# A helical minibinder and its interface with a bacterial CBS domain-containing protein

The starting design was a 66-residue minibinder that laid two helices against a largely helical surface of its target, a bacterial CBS domain-containing protein. Every effect on binding described here, like every structure, was predicted by computation rather than measured.

Target sequence: MSLMDDQLEEEQEIAKEQDAKGTSLSSDSFKFPINKIRKPSVIALDESTSLGDVVKLMQEKKIGSVVLTKSAELSGILTERDLLMKVLGLKDDWKSLKASDVMTVNPQTLREEDAIAYVLNNMHIGGYRHIPIVDEDEKPVGMVSIKDVVSWILDHFPQEITNLTGEPFRGKVSREGA

Starting binder sequence: PSPAERERKRKELLFYFKMIYDIFRDYKAEVEASPDAGSPENAQLIRKLEIYLIILKRKIRRLEAQ

A model of the two together, with the target as the first chain:
């Protein structure tokens, strides 16, 4: 029996075990609500916050976006892309600008109870990297990023890697071996 | 499950796998282009994304062949 046949049989056995445990990635996985993705968190700032302060916060927290509010309701999102495309090299006194001067106004949002499938669709078709989560009063309660989606898949379906490579596994790390 | 149900599930799963593939591919490119792409954290992330892209492509091809 060839090495390939041995690996295929092992993959089939592991897949059966994962299906029994409910750890396989299936279409049902994307019907779960957004709150199943890693703890949504959000940094919200008033839309009148100076761009200098917004950038400082983004650098300190190592985050790629913030949500902006007017009267506690979501009014916009400001991303690293907004800074690159609208500010850097274009505006000399940018630190005194308000976030509202450069933000993406009225971004697409979702609710915690929305299916994860909506996140995937917004990221794929809309090209969004961050999607604010709002409550019924349009107040920001979280945000879902591509990193959150990737981490959720990696954390909940870890066995997929070893089962489906089709290459002999030579060790725990795929760099140079011993 | 009926043949019609099986086909509907196959198409649905194929749709999601293709979508995730595109998202992962584009995100990997963004991480590779970042100033800290060489950090231990991002290097590991890039490697995991490479592996998942191979897995997703294989799952897509299996579903297309059914």
């Amino acid at each position: 029996m060839s090495l390939m046949d041995d690996q295929l049989e092992e993959e089939q056995e592991i897949a059966k075990e994962q299906d029994a445990k409910g750890t396989s990635l299936s279409s049902d996985s994307f019907k779960f609500p957004i709150n199943k993705i890693r703890k949504p968190s959000v940094i919200a700032l008033d839309e009148s916050t100076s761009l200098g302060d917004v950038v400082k916060l983004m650098q300190e927290k190592k985050i790629g976006s913030v949500v902006l509010t007017k009267s506690a309701e979501l009014s916009g999102i400001l991303t690293e892309r907004d800074l690159l495309m609208k500010v850097l090299g274009l505006k000399d006194d940018w630190k005194s600008l308000k976030a509202s001067d450069v933000m993406t106004v009225n971004p697409q949002t979702l609710r915690e109870e929305d299916a994860i499938a909506y996140v995937l669709n917004n990221m794929h078709i809309g090209g969004y990297r961050h999607i604010p989560i709002v409550d019924e009063d349009e107040k920001p309660v979280g945000m879902v990023s591509i990193k959150d989606v990737v981490s959720w898949i990696l954390d909940h379906f870890p066995q997929e890697i070893t089962n489906l490579t089709g290459e002999p596994f030579r060790g725990k790390v795929s760099r140079e071996g011993a | 499950p009926s043949p019609a149900e099986r086909e509907r599930k196959r198409k649905e799963l194929l749709f999601y796998f293709k979508m995730i593939y595109d998202i992962f591919r584009d995100y990997k490119a963004e991480v590779e282009a970042s100033p800290d792409a060489g950090s231990p954290e991002n290097a590991q992330l890039i490697r995991k994304l490479e592996i998942y892209l191979i897995i997703l492509k294989r799952k897509i091809r299996r579903l297309e062949a059914q």

Helix 1 of the binder supplied most of the interface. Its Tyr16, Phe17, Ile20, Ile23, Phe24 and Tyr27 covered a hydrophobic surface that included target Leu25, Phe30, Leu120, Met123, Ile146, Val150 and Ile153. At the margins, binder Asp22 hydrogen-bonded to target His124, and binder Glu30 formed a salt bridge with target Arg129. Helix 2 rested on target Leu154, Glu160, Ile161 and Leu164. Each candidate was made from, and compared with, the baseline, meaning the best design up to that point.

## The hydrophobic face of helix 1

Y27F left predicted affinity essentially unchanged. Phenylalanine lay against target Ile146, Lys147 and Val150 just as tyrosine had, suggesting that the hydroxyl contributed little to this contact. The starting design remained the baseline.

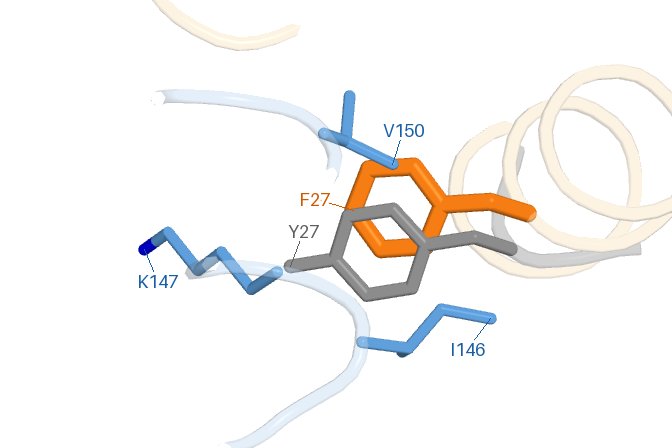
Y27F, with the old side chain in gray, the new one in orange, and target Ile146, Lys147 and Val150 in blue. Each close-up shows one of several predicted models, with close polar atoms joined by dashes; the text follows the consensus of the predictions, so the two can differ.

Y16I+F24Y was predicted to bind far worse. Binder Tyr16 had contacted target Phe30 and Ala117, and binder Phe24 had covered target Val150 and Ile153. The candidate could not be placed reliably, so its contacts were unknown. Losing a broad aromatic surface at position 16 was a plausible cost, although the two mutations were not separated.

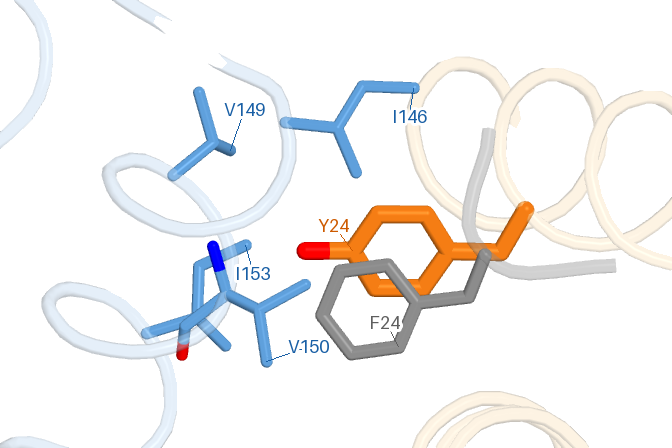
F24Y beside target Ile146, Val149, Val150 and Ile153.

With I23R+R62V, predicted affinity fell steeply. Binder Ile23 had sat against target Leu120 and Met123, whereas binder Arg62 had no consistent partner. No dependable complex emerged. Placing a long, charged arginine among nonpolar side chains seemed the likelier cause, since burying an unpaired charge is costly.

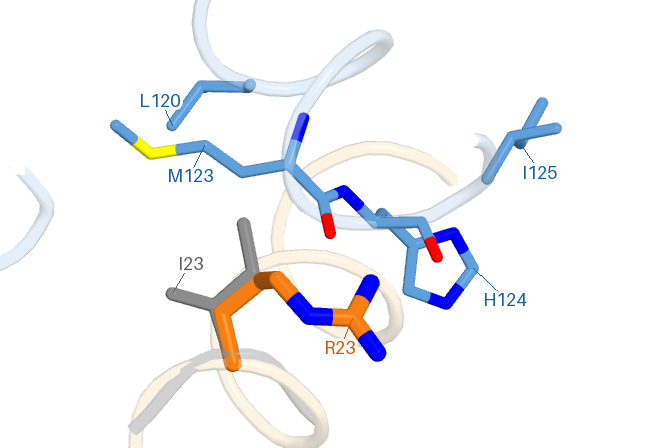
I23R, superimposed on the earlier design's pose, with target Leu120, Met123, His124 and Ile125.

## Helix 2 and the connecting loop

E7D+I51L came out ahead in the prediction and became the baseline. Binder position 7 made no lasting contact with either side chain. Binder Ile51 had touched target Ile161, and leucine kept that contact while also reaching target Thr165. Leucine branches farther from the backbone and generally suits helices better, either of which may have helped, but a contribution from E7D could not be excluded.

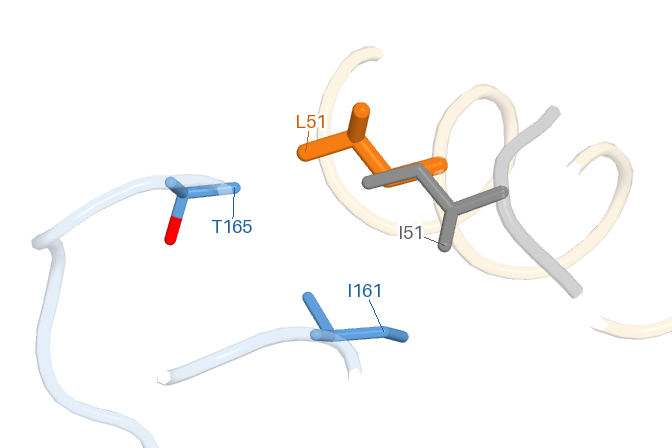
I51L beside target Ile161 and Thr165.

S34A made no appreciable difference to predicted affinity and was not retained. Ser34, in the binder's loop, had no stable contact with the target. Alanine only grazed target Leu84 in a shifted pose, apparently adding too little surface to matter.

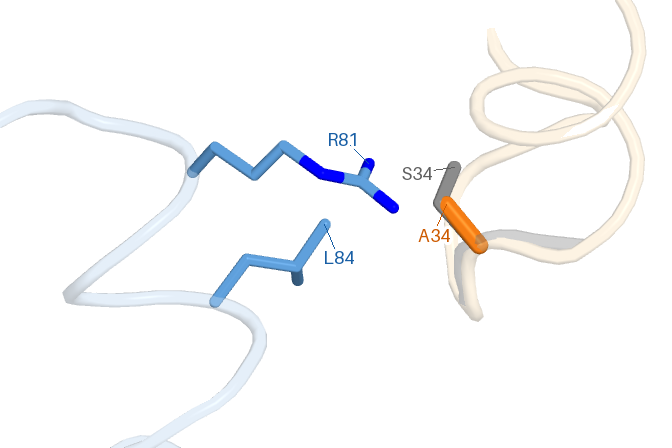
S34A, with the old binder superimposed on the new pose, near target Arg81 and Leu84.

## The middle of helix 1 and its flanking aromatics

M19V+I20K came out far behind in the prediction. In the baseline, binder Met19 lay against target Leu120 and His124, and binder Ile20 against target Phe30 and Ile153. The candidate's placement was uncertain. Lysine would have brought a charge into the center of the hydrophobic patch, and valine's modest helix propensity may have added to the loss.

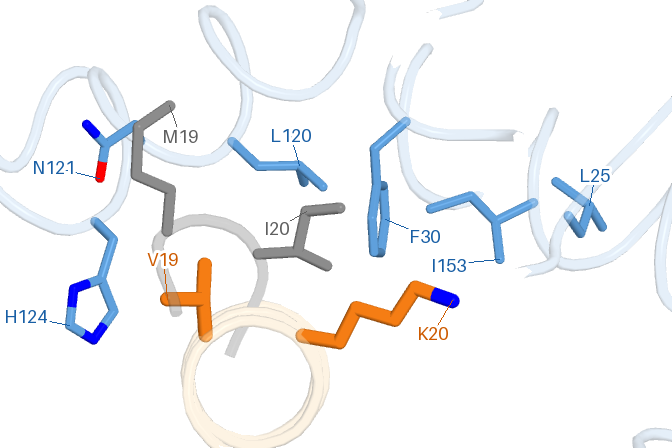
M19V+I20K among target Leu25, Phe30, Leu120, Asn121, His124 and Ile153.

Predicted affinity rose with M19Q, which was carried forward. Glutamine kept methionine's contact with target His124 but not that with Leu120. As the binder shifted, its Glu12 gained a salt bridge to target Lys31, while its Ile20 and Glu30 lost their packing against target Ile153 and Arg129, respectively. A long polar side chain may have suited this edge of the patch, though the benefit could also have come from the repositioning.

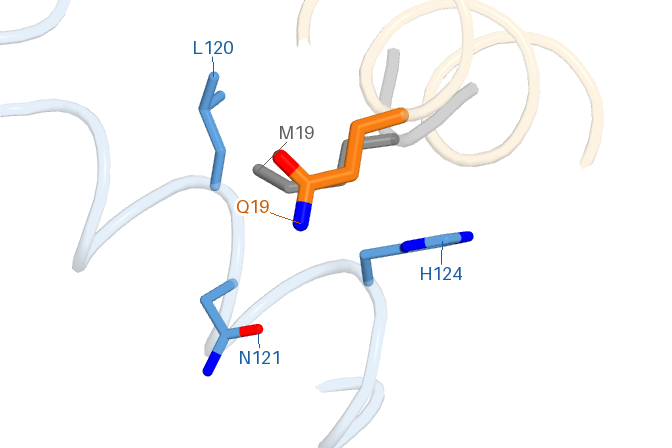
M19Q beside target Leu120, Asn121 and His124.

F17H+Y27A was predicted to bind much worse than the new baseline. Binder Phe17 had covered target Leu25, and binder Tyr27 had covered target Ile146. The candidate yielded no trustworthy pose. A more polar ring at one site and a mere methyl group at the other probably weakened the hydrophobic face at both ends, in unknown proportions.

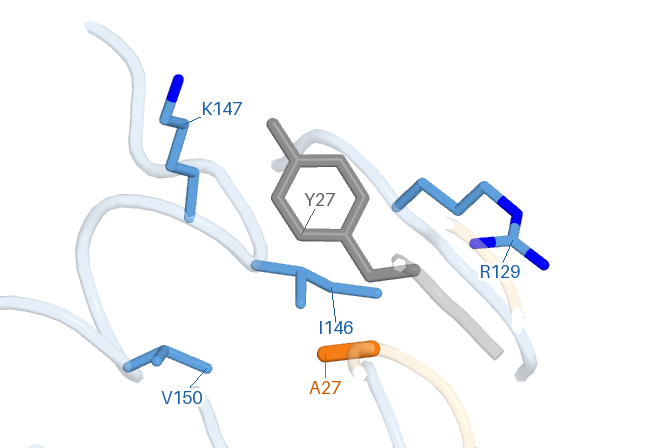
Y27A beside target Arg129, Ile146, Lys147 and Val150.

## Contacts around the target's N-terminal segment

E50K+R58M raised predicted affinity, and both mutations entered the baseline. Binder Glu50 had lacked a regular partner, whereas lysine formed a salt bridge with target Glu11. Binder Arg58 had only brushed target Leu164, whereas methionine lay along target Ala15, Lys16 and Asp19. Both new residues thus engaged the target's N-terminal helix, one by complementary charge and one by packing, and either could have explained the gain. Elsewhere, binder Ile20 regained target Ile153, and binder Tyr52 and Ile55 left target Ile161.

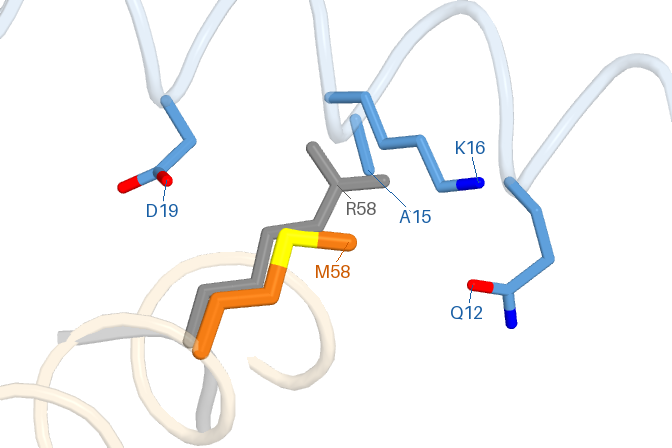
R58M, with the old binder superimposed on the new pose, beside target Gln12, Ala15, Lys16 and Asp19.

For L13R+I20L, predicted affinity dropped sharply. In a shifted pose, binder residue 13 moved from target Ser26 to Ser27, and binder Glu12 lost its hydrogen bond to the latter. Leucine at binder position 20 retained target Phe30 and Ile153 but no longer reached Leu120. Side-chain shape may therefore have mattered here as well as hydrophobicity, although the arginine could equally have disturbed the fit.

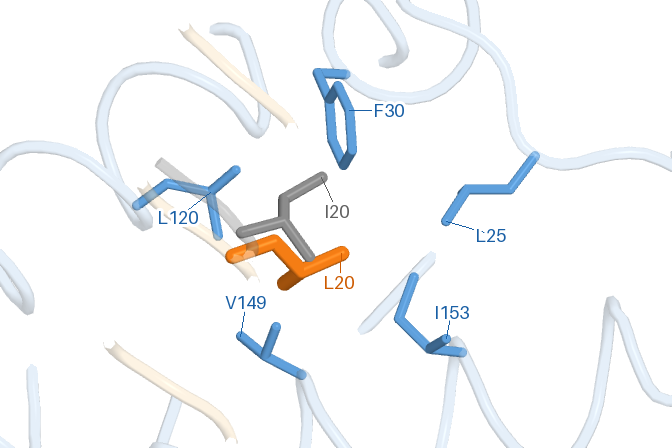
I20L among target Leu25, Phe30, Leu120, Val149 and Ile153.

E12A+Q19N fell far behind the baseline in the prediction. Alanine gave up the hydrogen bond to target Ser27 and the salt bridge to target Lys31. Binder Gln19, which by then touched both target Leu120 and His124, gave way to a shorter amide that reached only His124. The pose moved, and the salt bridge from binder Lys9 to target Asp28 also disappeared. Either mutation might have set off these wider changes.

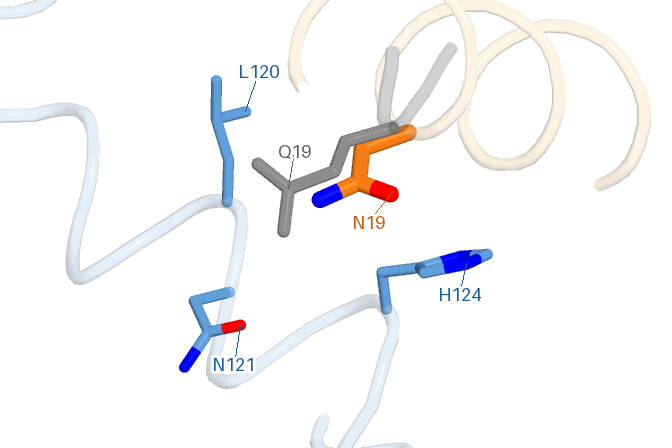
Q19N beside target Leu120, Asn121 and His124.

## Both helices around target Ile146 to Leu154

K48L+Y52G was predicted to bind better and was adopted as the baseline. Leucine took over lysine's contact with target Leu154, a closer chemical match. Binder Tyr52 had rested on target Leu154 and Phe157, whereas glycine scarcely reached Leu154. The binder resettled, bringing its Leu51 onto target Thr165 and its Ile54 onto target Leu164, while its Lys50 lost the salt bridge to target Glu11. Glycine usually destabilizes helices, but removing the bulky ring may have let helix 2 sit more favorably; alternatively, the leucine may have outweighed a cost.

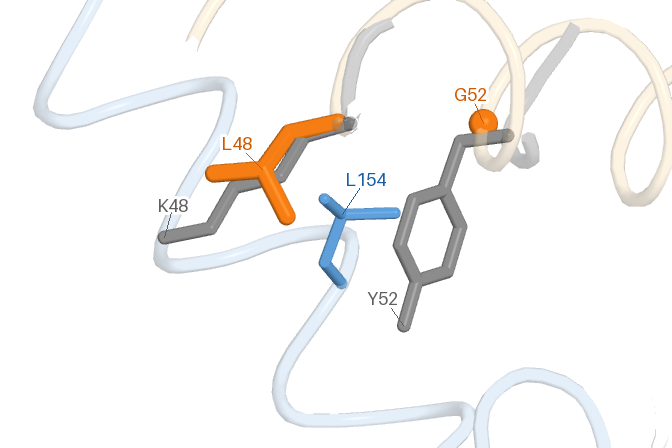
K48L+Y52G, with the old binder superimposed on the new pose, beside target Leu154.

E12R+F24Y came out about level in the prediction and was not kept. Arginine lost glutamate's bonds to target Ser27 and Lys31 and placed a like charge near that lysine. Binder Tyr24 preserved the packing against target Val150 and Ile153 and added a hydrogen bond to the Val150 backbone. These effects may have cancelled, or both may have been small. The result hinted that Y16I and Q19N had been the costlier members of their earlier pairs, although the backgrounds differed.

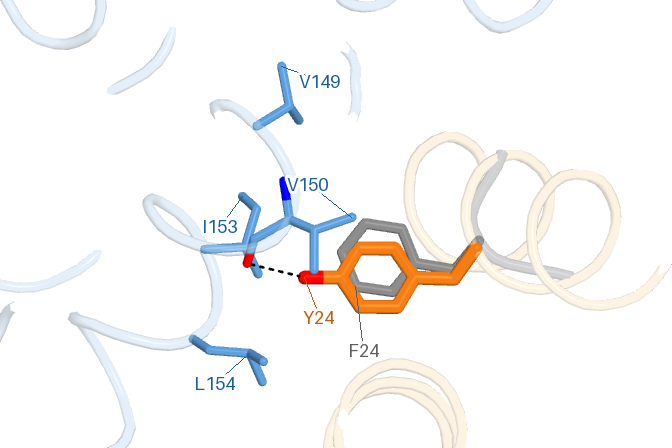
F24Y beside target Val149, Val150, Ile153 and Leu154.

Y27K+R62Y caused a large fall in predicted affinity. Binder Tyr27 had spanned target Arg129 and Ile146, but lysine kept only Ile146 and brought positive charge to an already basic region. Tyrosine at binder position 62 lost the contact that arginine had by then made with target Lys16. Binder Gln19 also parted from target Leu120 and His124, and binder Asp22 lost its hydrogen bond to that histidine, suggesting a broader loosening of helix 1.

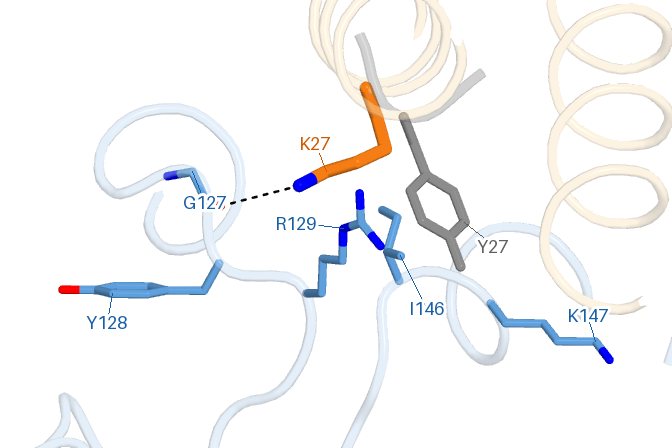
Y27K near target Gly127, Tyr128, Arg129, Ile146 and Lys147.

F24R+G52A was predicted to bind worse. Where phenylalanine had covered target Val150 and Ile153, arginine made only glancing contact with Val150. Alanine met target Leu154 more fully than glycine had, while binder Leu51 exchanged target Leu164 and Thr165 for Ile161. The missing aromatic packing offered the simplest explanation, but the changes along helix 2 may also have counted.

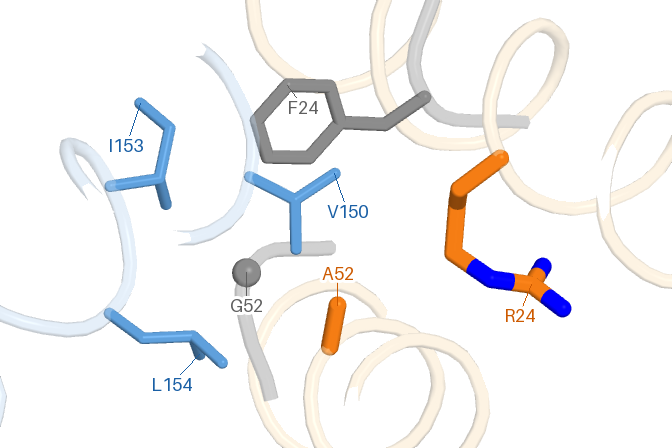
F24R+G52A beside target Val150, Ile153 and Leu154.

Predicted affinity fell with I23V+L49F. Valine kept target Met123, His124 and Ile146 but, being one carbon smaller than isoleucine, lost Leu120. Phenylalanine at binder position 49 retained leucine's contact with target Val150 and added Ile146. An underfilled site at position 23 or crowding by the new ring could each have accounted for the decline.

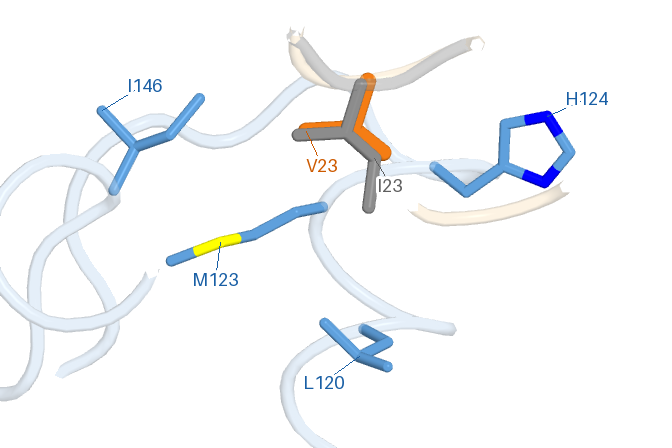
I23V among target Leu120, Met123, His124 and Ile146.

## The interface as a whole

The best design overall carried E7D+M19Q+K48L+E50K+I51L+Y52G+R58M. It was predicted to bind far better than the starting design, and its interface was modelled with confidence.

Final binder sequence: PSPAERDRKRKELLFYFKQIYDIFRDYKAEVEASPDAGSPENAQLIRLLKLGLIILKMKIRRLEAQ

Some contacts differed from those seen when the mutations were introduced. Binder Met58 now lay against target Glu11, and binder Lys50 had no persistent partner.

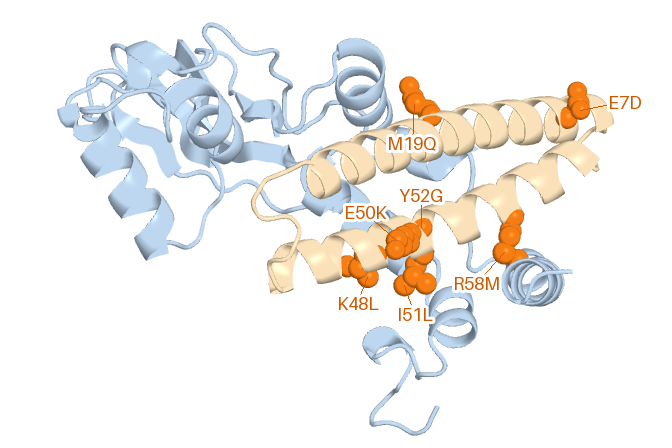
The final complex, with the target in pale blue, the binder in pale orange, and side chains that differ from the start as orange spheres.

The predictions favored a binder whose first helix covered the target's hydrophobic patch with closely fitting nonpolar side chains. Isoleucine suited binder positions 20 and 23, which together faced target Phe30, Leu120, Met123, Ile146 and Ile153. Around them, the favored designs kept aromatic rings at positions 16, 17, 24 and 27. Either phenylalanine or tyrosine served at 27, and apparently at 24. Beside target His124, glutamine was preferred to methionine at binder position 19, with binder Asp22 supplying a hydrogen bond.

Helix 2 accepted more change. There the predictions favored leucines at 48 and 51, facing target Leu154, Leu164 and Thr165, along with lysine at 50, glycine at 52 and methionine at 58, although each arrived with a second mutation. They disfavored candidates that put positive charge at binder positions 20, 23, 24 or 27, removed aromatic rings from the contact face of helix 1, or shortened or reshaped the side chains of binder Gln19, Ile20 and Ile23. Those cautions also came from paired mutations, and the most consistent was to keep positive charge off the hydrophobic face.